Designing an antibody Fv against acetyl-coenzyme A synthetase

The target was acetyl-coenzyme A synthetase from Peptococcaceae, possibly a single domain of it.

Target sequence: MGVCSLRAVQEEMGLIDGRQRDGIVVDRQFVSYFLIESALLEYPGVIEAGAVSDCVDRQDPAESQVLRIFLSLDDSVKVDFEALQEGVKEYIRRKFGFKGPIIVREREKLPMTRSGKIMRTILKEWS

Starting Fv, numbered sequentially along each chain: VH: QVQLQQPGAELVKPGASVKLSCKASGYNFTRHFMHWVKQRPGRGLEWIGRILARRGITAYNEKFKSKATLTVDKPSSTAYMALSSLTSADSAVYYCARLATSLYSSDGYWGQGTTLTVSS VL: QAVVTQESALTTSPGETVTLTCRSSTGAVTTMHVPNWVQEKPDHLFTGLIGGTSNRVPGVPARFSGSLIGDKAALTITGGQTEDEAIYFCALMFGLHWVFGGGTKLTVL

The two are predicted to dock like this:
């Protein structure tokens, strides 16, 4: 009944001692959510970006990762949001080599602290 | 209709600082980037930077990182650009603008520009 | 540092079609560069014409169209008019940063 997590994979890689870091694992390399979000901010029409992941197979966490992306968008891109979703997925796969499922959702605004940091726990609840 | 209002002129002395304003109306100020652009006489346009009004998140042309500071005042729908340590090289017309930042945007609204003169 | 290059000057006549181009030193211009076109008329009057490669700004006459032609962004004026005499700038997006071309002075004789 346990929850799938990347903690053990990250410990094996020497990235952490205990608490899981905020990111995904691609080909035995750690990719932070911050790097993913920074790349997304360079994509045309993206105003804000938030990334979280989970995994669905406790016996194969690294190979069962699902990347979840939440975007605040320029109003004009909503005319063809499906095309934007596919473009963003391709962009992320090319930039980071991630092969698992990528889920892209639009939100009016993203949950942030007063200092402008993404509130990850809220993003995870949206998943 | 989208309107971007700028003061017509500013006269300042070398070494001083100035804060140029751009009052926006006719759209949701908090959901759009505001861009700032420099034009010197007989020269092209230089992109200075942009700011997302909702969060004050900025990106700058490296040339202007130590010269310009972009801010917003959300209640008044006003964007600001502060220019520091002014020299004669800073004499120019400065525009605020909305640029299309997506594949589908028909954006392209410009202020009338503020002529900044830095003179002894 | 990307350099964006435009024709320095072009001449056309009323009723003729003219195409202005916008090239990037980094390679082919694509829709990911989000080409914008802006017109400058006397007294520093700037009017946006085209955004996102081909999207006409509301109120811009239909004779102005934007496209990609080969490796360049293009602004085409179909059936040009004497009031189209102006300087035309393109702007391209490179990541978070923008670069303007040097501008094309269009003369309508």
């Amino acid at each position: 009944m346990g929850v799938c997590s990347l903690r053990a994979v990250q410990e094996e890689m020497g990235l952490i001692d205990g608490r899981q870091r905020d990111g995904i694992v691609v080909d035995r390399q750690f990719v932070s959510y911050f790097l993913i979000e920074s790349a997304l901010l360079e994509y045309p029409g993206v105003i804000e970006a938030g990334a979280v992941s989970d995994c669905v197979d406790r016996q194969d966490p690294a190979e069962s990762q699902v990347l979840r992306i939440f975007l605040s968008l320029d109003d004009s891109v909503k005319v063809d949001f499906e095309a934007l979703q596919e473009g963003v997925k391709e962009y992320i796969r090319r930039k980071f080599g991630f092969k698992g499922p990528i889920i892209v959702r639009e939100r009016e605004k993203l949950p942030m602290t007063r200092s402008g940091k993404i509130m990850r726990t809220i993003l995870k609840e949206w998943s | 209709q989208v309107q971007l209002q700028q003061p017509g002129a500013e006269l300042v002395k070398p070494g001083a600082s100035v804060k140029l304003s751009c009052k926006a109306s006719g759209y949701n100020f908090t959901r759009h980037f505001m861009h700032w652009v420099k034009q010197r006489p007989g020269r092209g346009l230089e992109w200075i930077g942009r700011i997302l009004a909702r969060r004050g998140i900025t990106a700058y042309n490296e040339k202007f990182k130590s010269k310009a500071t972009l801010t917003v005042d959300k209640p008044s729908s006003t964007a600001y650009m502060a220019l520091s340590s002014l020299t004669s090289a800073d004499s120019a017309v400065y525009y605020c603008a909305r640029l299309a930042t997506s594949l589908y945007s028909s954006d392209g609204y410009w202020g009338q520009g503020t002529t900044l003169t830095v003179s002894s | 540092q990307a350099v964006v290059t435009q024709e320095s000057a072009l001449t056309t006549s009323p009723g003729e079609t003219v195409t202005l181009t916008c090239r990037s030193s980094t390679g082919a211009v694509t829709t990911m560069h989000v080409p914008n076109w802006v017109q400058e008329k006397p007294d520093h009057l700037f009017t946006g014409l085209i955004g996102g490669t081909s999207n006409r700004v509301p109120g811009v006459p239909a004779r102005f169209s934007g496209s990609l032609i080969g490796d360049k962004a293009a602004l085409t004026i179909t059936g040009g008019q004497t009031e189209d005499e102006a300087i035309y700038f393109c702007a391209l997006m490179f990541g978070l940063h923008w670069v303007f071309g040097g501008g094309t002075k269009l003369t309508v004789l």

Nothing here was measured; all structures and effects on binding are computational predictions.

Round 1. We began with H:R55K in CDR-H2 (H: and L: mark the antibody's heavy and light chains; target residues have no prefix). The arginine formed a salt bridge with E48 and rested against M112. Predicted affinity fell, and we kept the starting Fv as the working design. The variant could not be placed reliably on the target. Lysine preserves the charge, so arginine's reach and broad guanidinium group probably mattered.

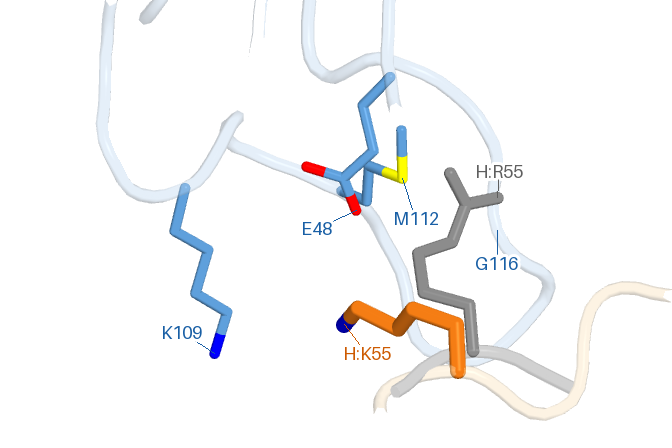
H:R55K near E48, K109 and M112, with the old side chain gray, the new one orange and target residues blue. In every panel, a dashed line is a polar contact in that particular model; only those that persist from model to model count as bonds in the text.

Round 2. L:W98F shrank a CDR-L3 aromatic that had no consistent contact with the target. The variant was inferior by the score and was set aside. Its binding position was uncertain. Contacts did not explain the loss, though the tryptophan may have supported the neighboring loops.

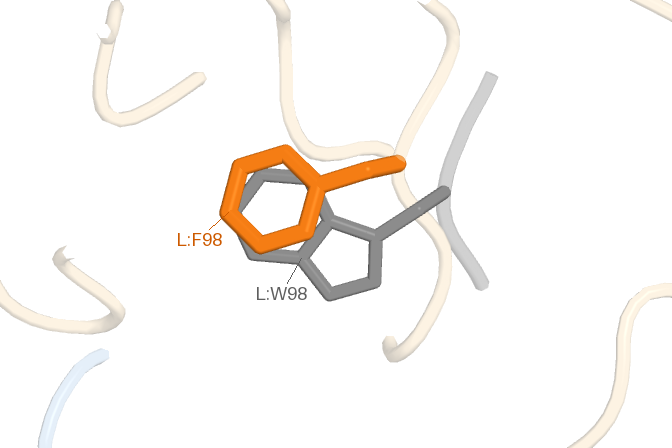
L:W98F, with no target residue close enough to be drawn.

Round 3. H:L52Q replaced a CDR-H2 leucine that lay against I47, on a target strand. This Fv was predicted to bind more weakly, so the leucine stayed. No dependable complex emerged. A polar amide was presumably a poorer partner for isoleucine's hydrocarbon side chain.

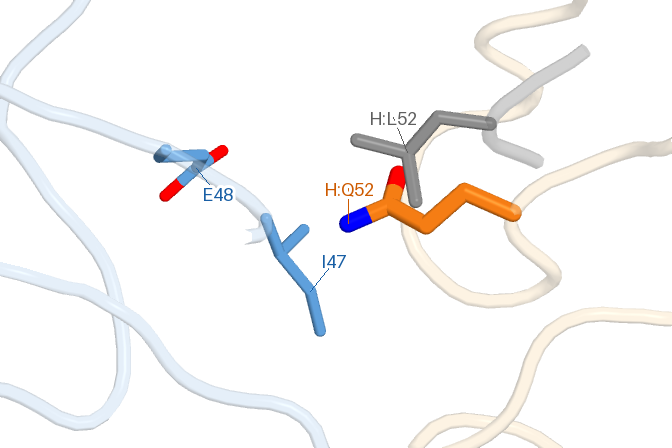
H:L52Q beside I47 and E48.

Round 4. Next came L:G95N, at a CDR-L3 glycine that only grazed E42. Predicted affinity decreased, and we retained the glycine. The model gave no clear binding arrangement. Perhaps the loop needed glycine's backbone freedom, or had no room for a side chain.

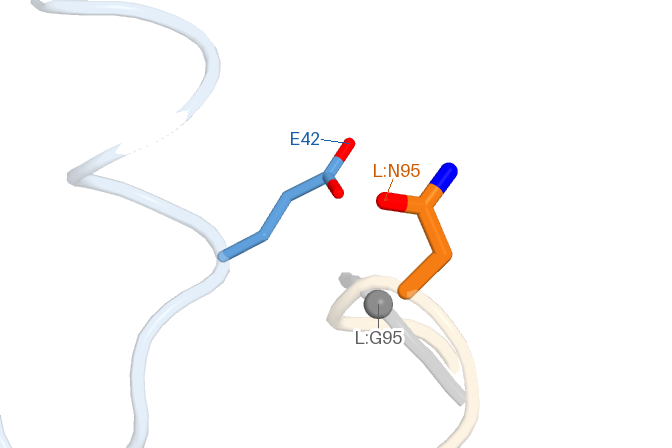
L:G95N near E42, with the variant overlaid on the earlier design's pose.

Round 5. H:L103F changed a CDR-H3 leucine that made no lasting contact with the target. Predicted affinity rose sharply, and the variant became the working design. The phenylalanine packed against Y43 and P44, while H:Y104 lost touch with D80. Aromatic rings sit well against tyrosine and proline, and this one probably covered loop surface that leucine had left unused.

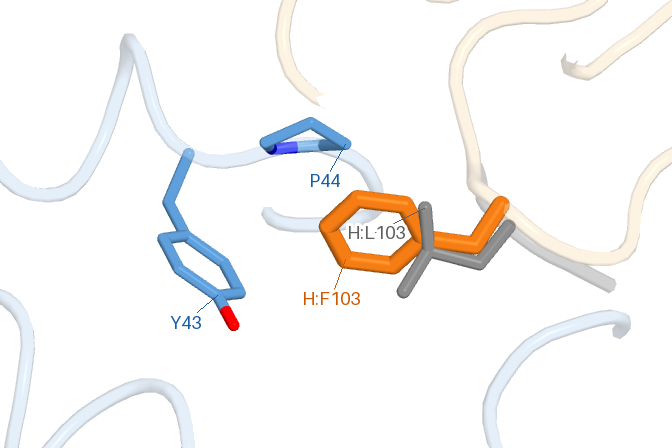
H:L103F next to Y43 and P44.

Round 6. One position earlier, H:S102W replaced a serine that hydrogen-bonded to S76. The result was inferior by the score, and we did not keep it. The tryptophan touched P44, V77, D80 and L84, but the serine's hydrogen bond was gone and H:Y104 left S76 and V77. Although H:R31 and H:T101 gained contacts, the new packing apparently did not repay the losses in this background.

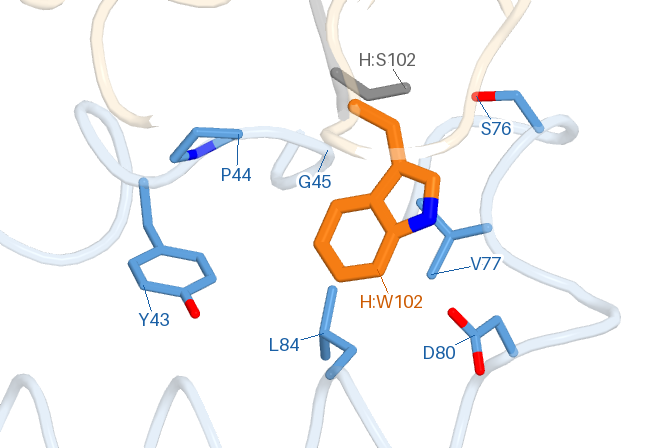
H:S102W among P44, S76, V77, D80 and L84.

Round 7. H:I57Q put an amide in place of a CDR-H2 isoleucine with no regular partner on the target. The variant was predicted to bind more tightly, and we carried it forward. The glutamine hydrogen-bonded to E48, already the partner of H:R54 and H:R55. Elsewhere, H:R54 gained a hydrogen bond to the E108 backbone, H:R31 packed against D75, and H:Y104 regained D80. Giving the E48 carboxylate another donor likely helped settle the loop.

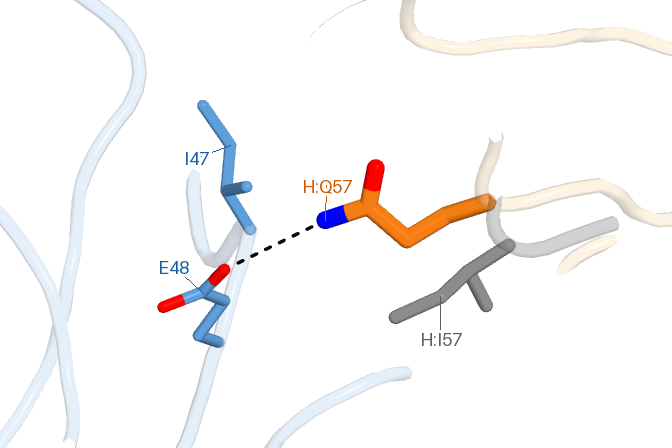
H:I57Q beside I47 and E48.

Round 8. H:F33L + H:F103I exchanged two rings for aliphatic side chains. H:F33, in CDR-H1, had rested on I47, and H:F103 on Y43 and P44. Predicted affinity fell steeply, and both phenylalanines stayed. The variant had no trustworthy placement. Losing the ring at H:103 was a plausible cause, given round 5, but the two effects could not be separated.

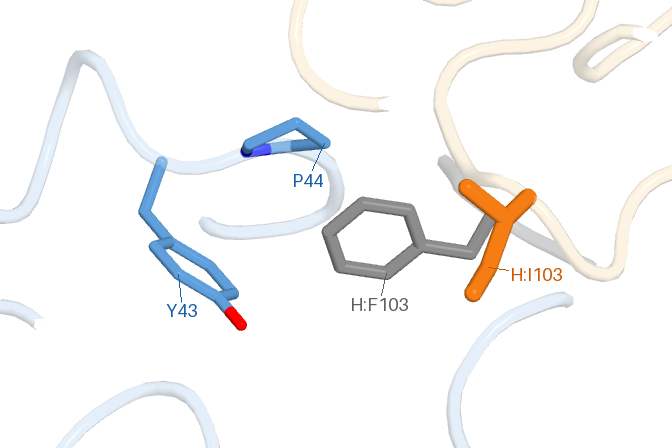
The H:F103I substitution near Y43 and P44.

Round 9. H:S102E + H:S105T altered two CDR-H3 serines, the first hydrogen-bonded to S76 and the second just brushing it. This pair was far inferior by the score and was dropped. The complex could not be modelled with confidence. Glutamate may have been unwelcome near D74 and the nonpolar P44 and V77, although the branched threonine could also have disturbed the loop.

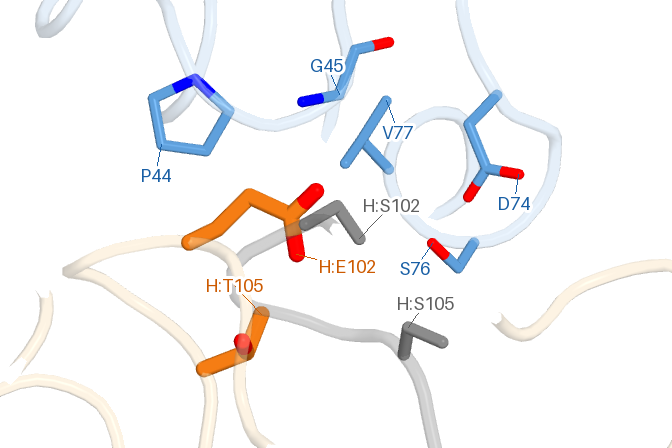
H:S102E + H:S105T near P44, D74, S76 and V77.

Round 10. We then tried H:H32S + H:S102W. The CDR-H1 histidine made only glancing contact with D75, and the serine still hydrogen-bonded to S76. Predicted affinity increased, and both substitutions entered the working design. H:S32 lightly touched D74 and D75, while H:W102 lay across P44, G45, V77 and L84. H:R31 gained hydrogen bonds to the L73 and D75 backbones, H:R54 gained a salt bridge with E108, and H:Y104 lost V77.

The same tryptophan had lowered predicted affinity in round 6, so context evidently mattered. The smaller H:S32 may have let the loops seat differently, but H:Q57 had also arrived since then, and no single substitution could take the credit.

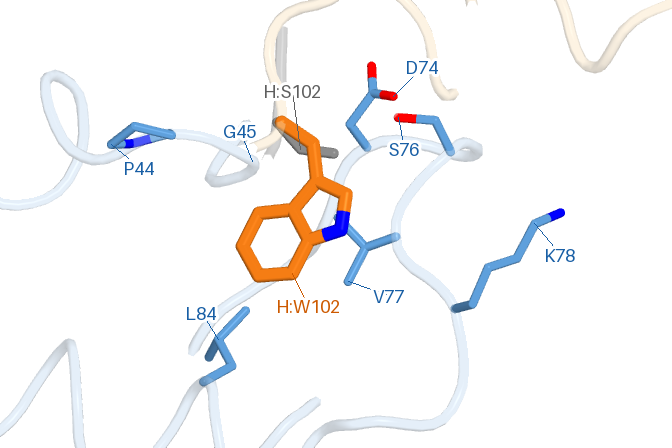
The H:S102W substitution among P44, G45, V77 and L84.

Round 11. H:F33Y added a hydroxyl to the ring that rested on I47. Predicted affinity was essentially unchanged, and we stayed with phenylalanine. Tyrosine packed against the same residue, suggesting that the ring did the work and the hydroxyl added little.

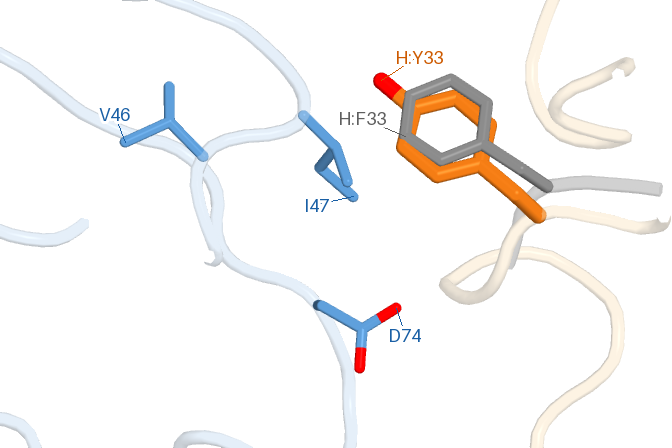
H:F33Y near V46, I47 and D74.

Round 12. H:W102T + L:M93Q changed two residues that touched P44; the tryptophan also covered G45, V77 and L84. The Fv was predicted to bind much more weakly, and neither substitution was retained. Threonine reached only V77, and the CDR-L3 glutamine merely skimmed E42 and P44. The H:R54 salt bridge to E108 and the H:Q57 hydrogen bond to E48 vanished, although H:N28 gained a hydrogen bond to D75 and H:R31 a salt bridge to E106. Reduced nonpolar cover around P44 probably hurt, with each substitution's share unknown.

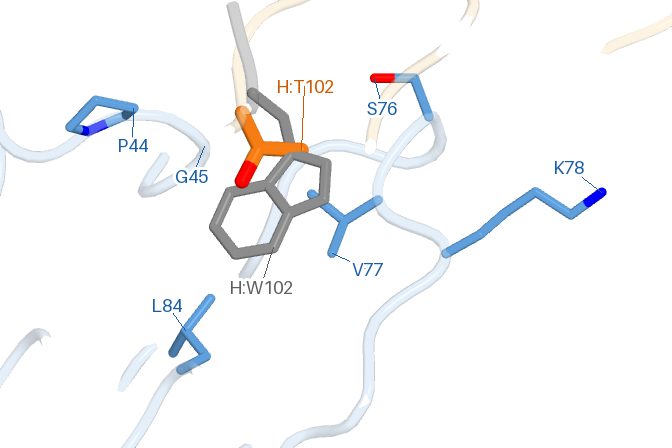
The H:W102T substitution near P44, G45, V77 and L84.

Round 13. H:R31Y replaced a CDR-H1 arginine that formed salt bridges with D75 and E108, packed against D75, and hydrogen-bonded to the L73 and D75 backbones. Predicted affinity decreased greatly, so the arginine remained. Tyrosine kept only the backbone-to-backbone bond with D75. H:R54 also lost its E108 salt bridge and its packing on E48, and H:W102 left G45. A neutral ring apparently could not stand in for a positive charge between two carboxylates.

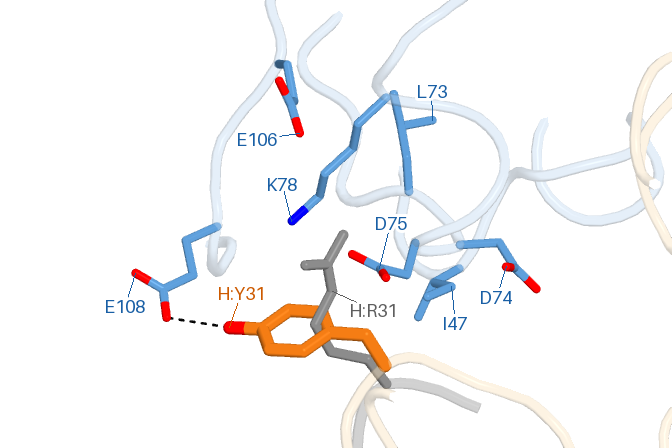
H:R31Y among L73, D75, E106 and E108.

Round 14. L:G95D returned to the glycine at the edge of E42. The variant was far inferior by the score and was discarded. Once again, no reliable complex was obtained. Both asparagine and aspartate had now fared poorly, consistent with a need for glycine, and repulsion from E42 may have added to aspartate's cost.

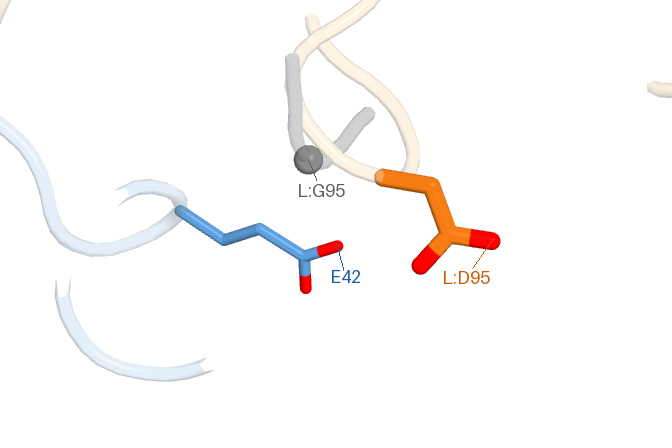
L:G95D near E42, with the variant overlaid on the earlier design's pose.

Round 15. L:L96F enlarged a CDR-L3 leucine that lay against L41 and E42, on a target helix. Predicted affinity fell, and we kept the leucine. Phenylalanine held on to E42 but lost L41, so the rigid ring probably fitted this surface less well.

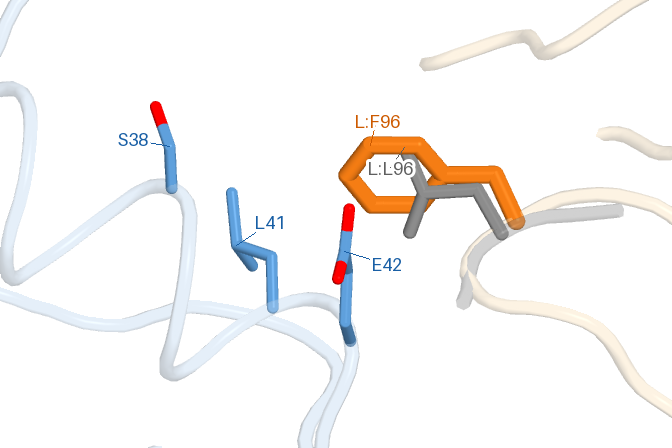
L:L96F beside S38, L41 and E42.

The best Fv was the working design from round 10, carrying H:H32S + H:I57Q + H:S102W + H:L103F. It was predicted to bind much more tightly than the starting Fv, with a confidently modelled interface.

Final sequence: VH: QVQLQQPGAELVKPGASVKLSCKASGYNFTRSFMHWVKQRPGRGLEWIGRILARRGQTAYNEKFKSKATLTVDKPSSTAYMALSSLTSADSAVYYCARLATWFYSSDGYWGQGTTLTVSS VL: QAVVTQESALTTSPGETVTLTCRSSTGAVTTMHVPNWVQEKPDHLFTGLIGGTSNRVPGVPARFSGSLIGDKAALTITGGQTEDEAIYFCALMFGLHWVFGGGTKLTVL

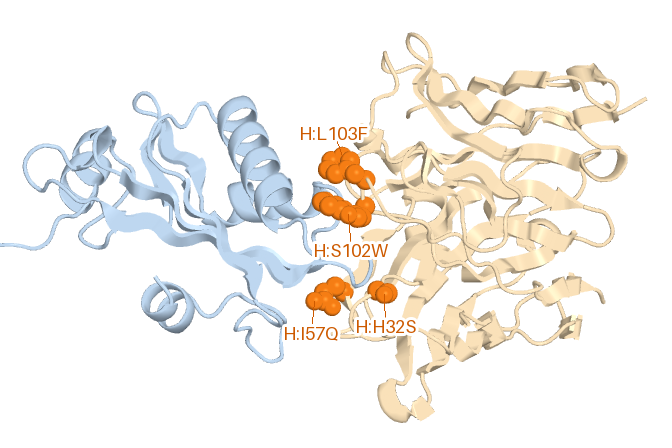
The whole final complex, with the target pale blue, the binder pale orange and side chains that differ from the start as orange spheres.

What did this target want from a binder? First, the predictions favored nonpolar cover around Y43 and P44: an aromatic ring at H:103, alongside L:M32, L:V34 and L:M93. Tryptophan at H:102 extended that cover to V77 and L84, but paid off only in the design that also held H:S32 and H:Q57. Leucine suited I47 at H:52 and L41 at L:96, while phenylalanine and tyrosine served about equally at H:33.

Second, they favored positive charges and hydrogen-bond donors facing the acidic residues: arginine at H:31 for D75 and E108, and arginine at H:55 with glutamine at H:57 for E48. H:R54 and H:R98 added salt bridges in the model, though neither was varied.

The predictions argued against replacing H:R31 with tyrosine or H:R55 with lysine, putting an amide against I47, or thinning the packing around P44. They also favored leaving L:G95 and L:W98 alone, although those residues had little or no direct contact with the target.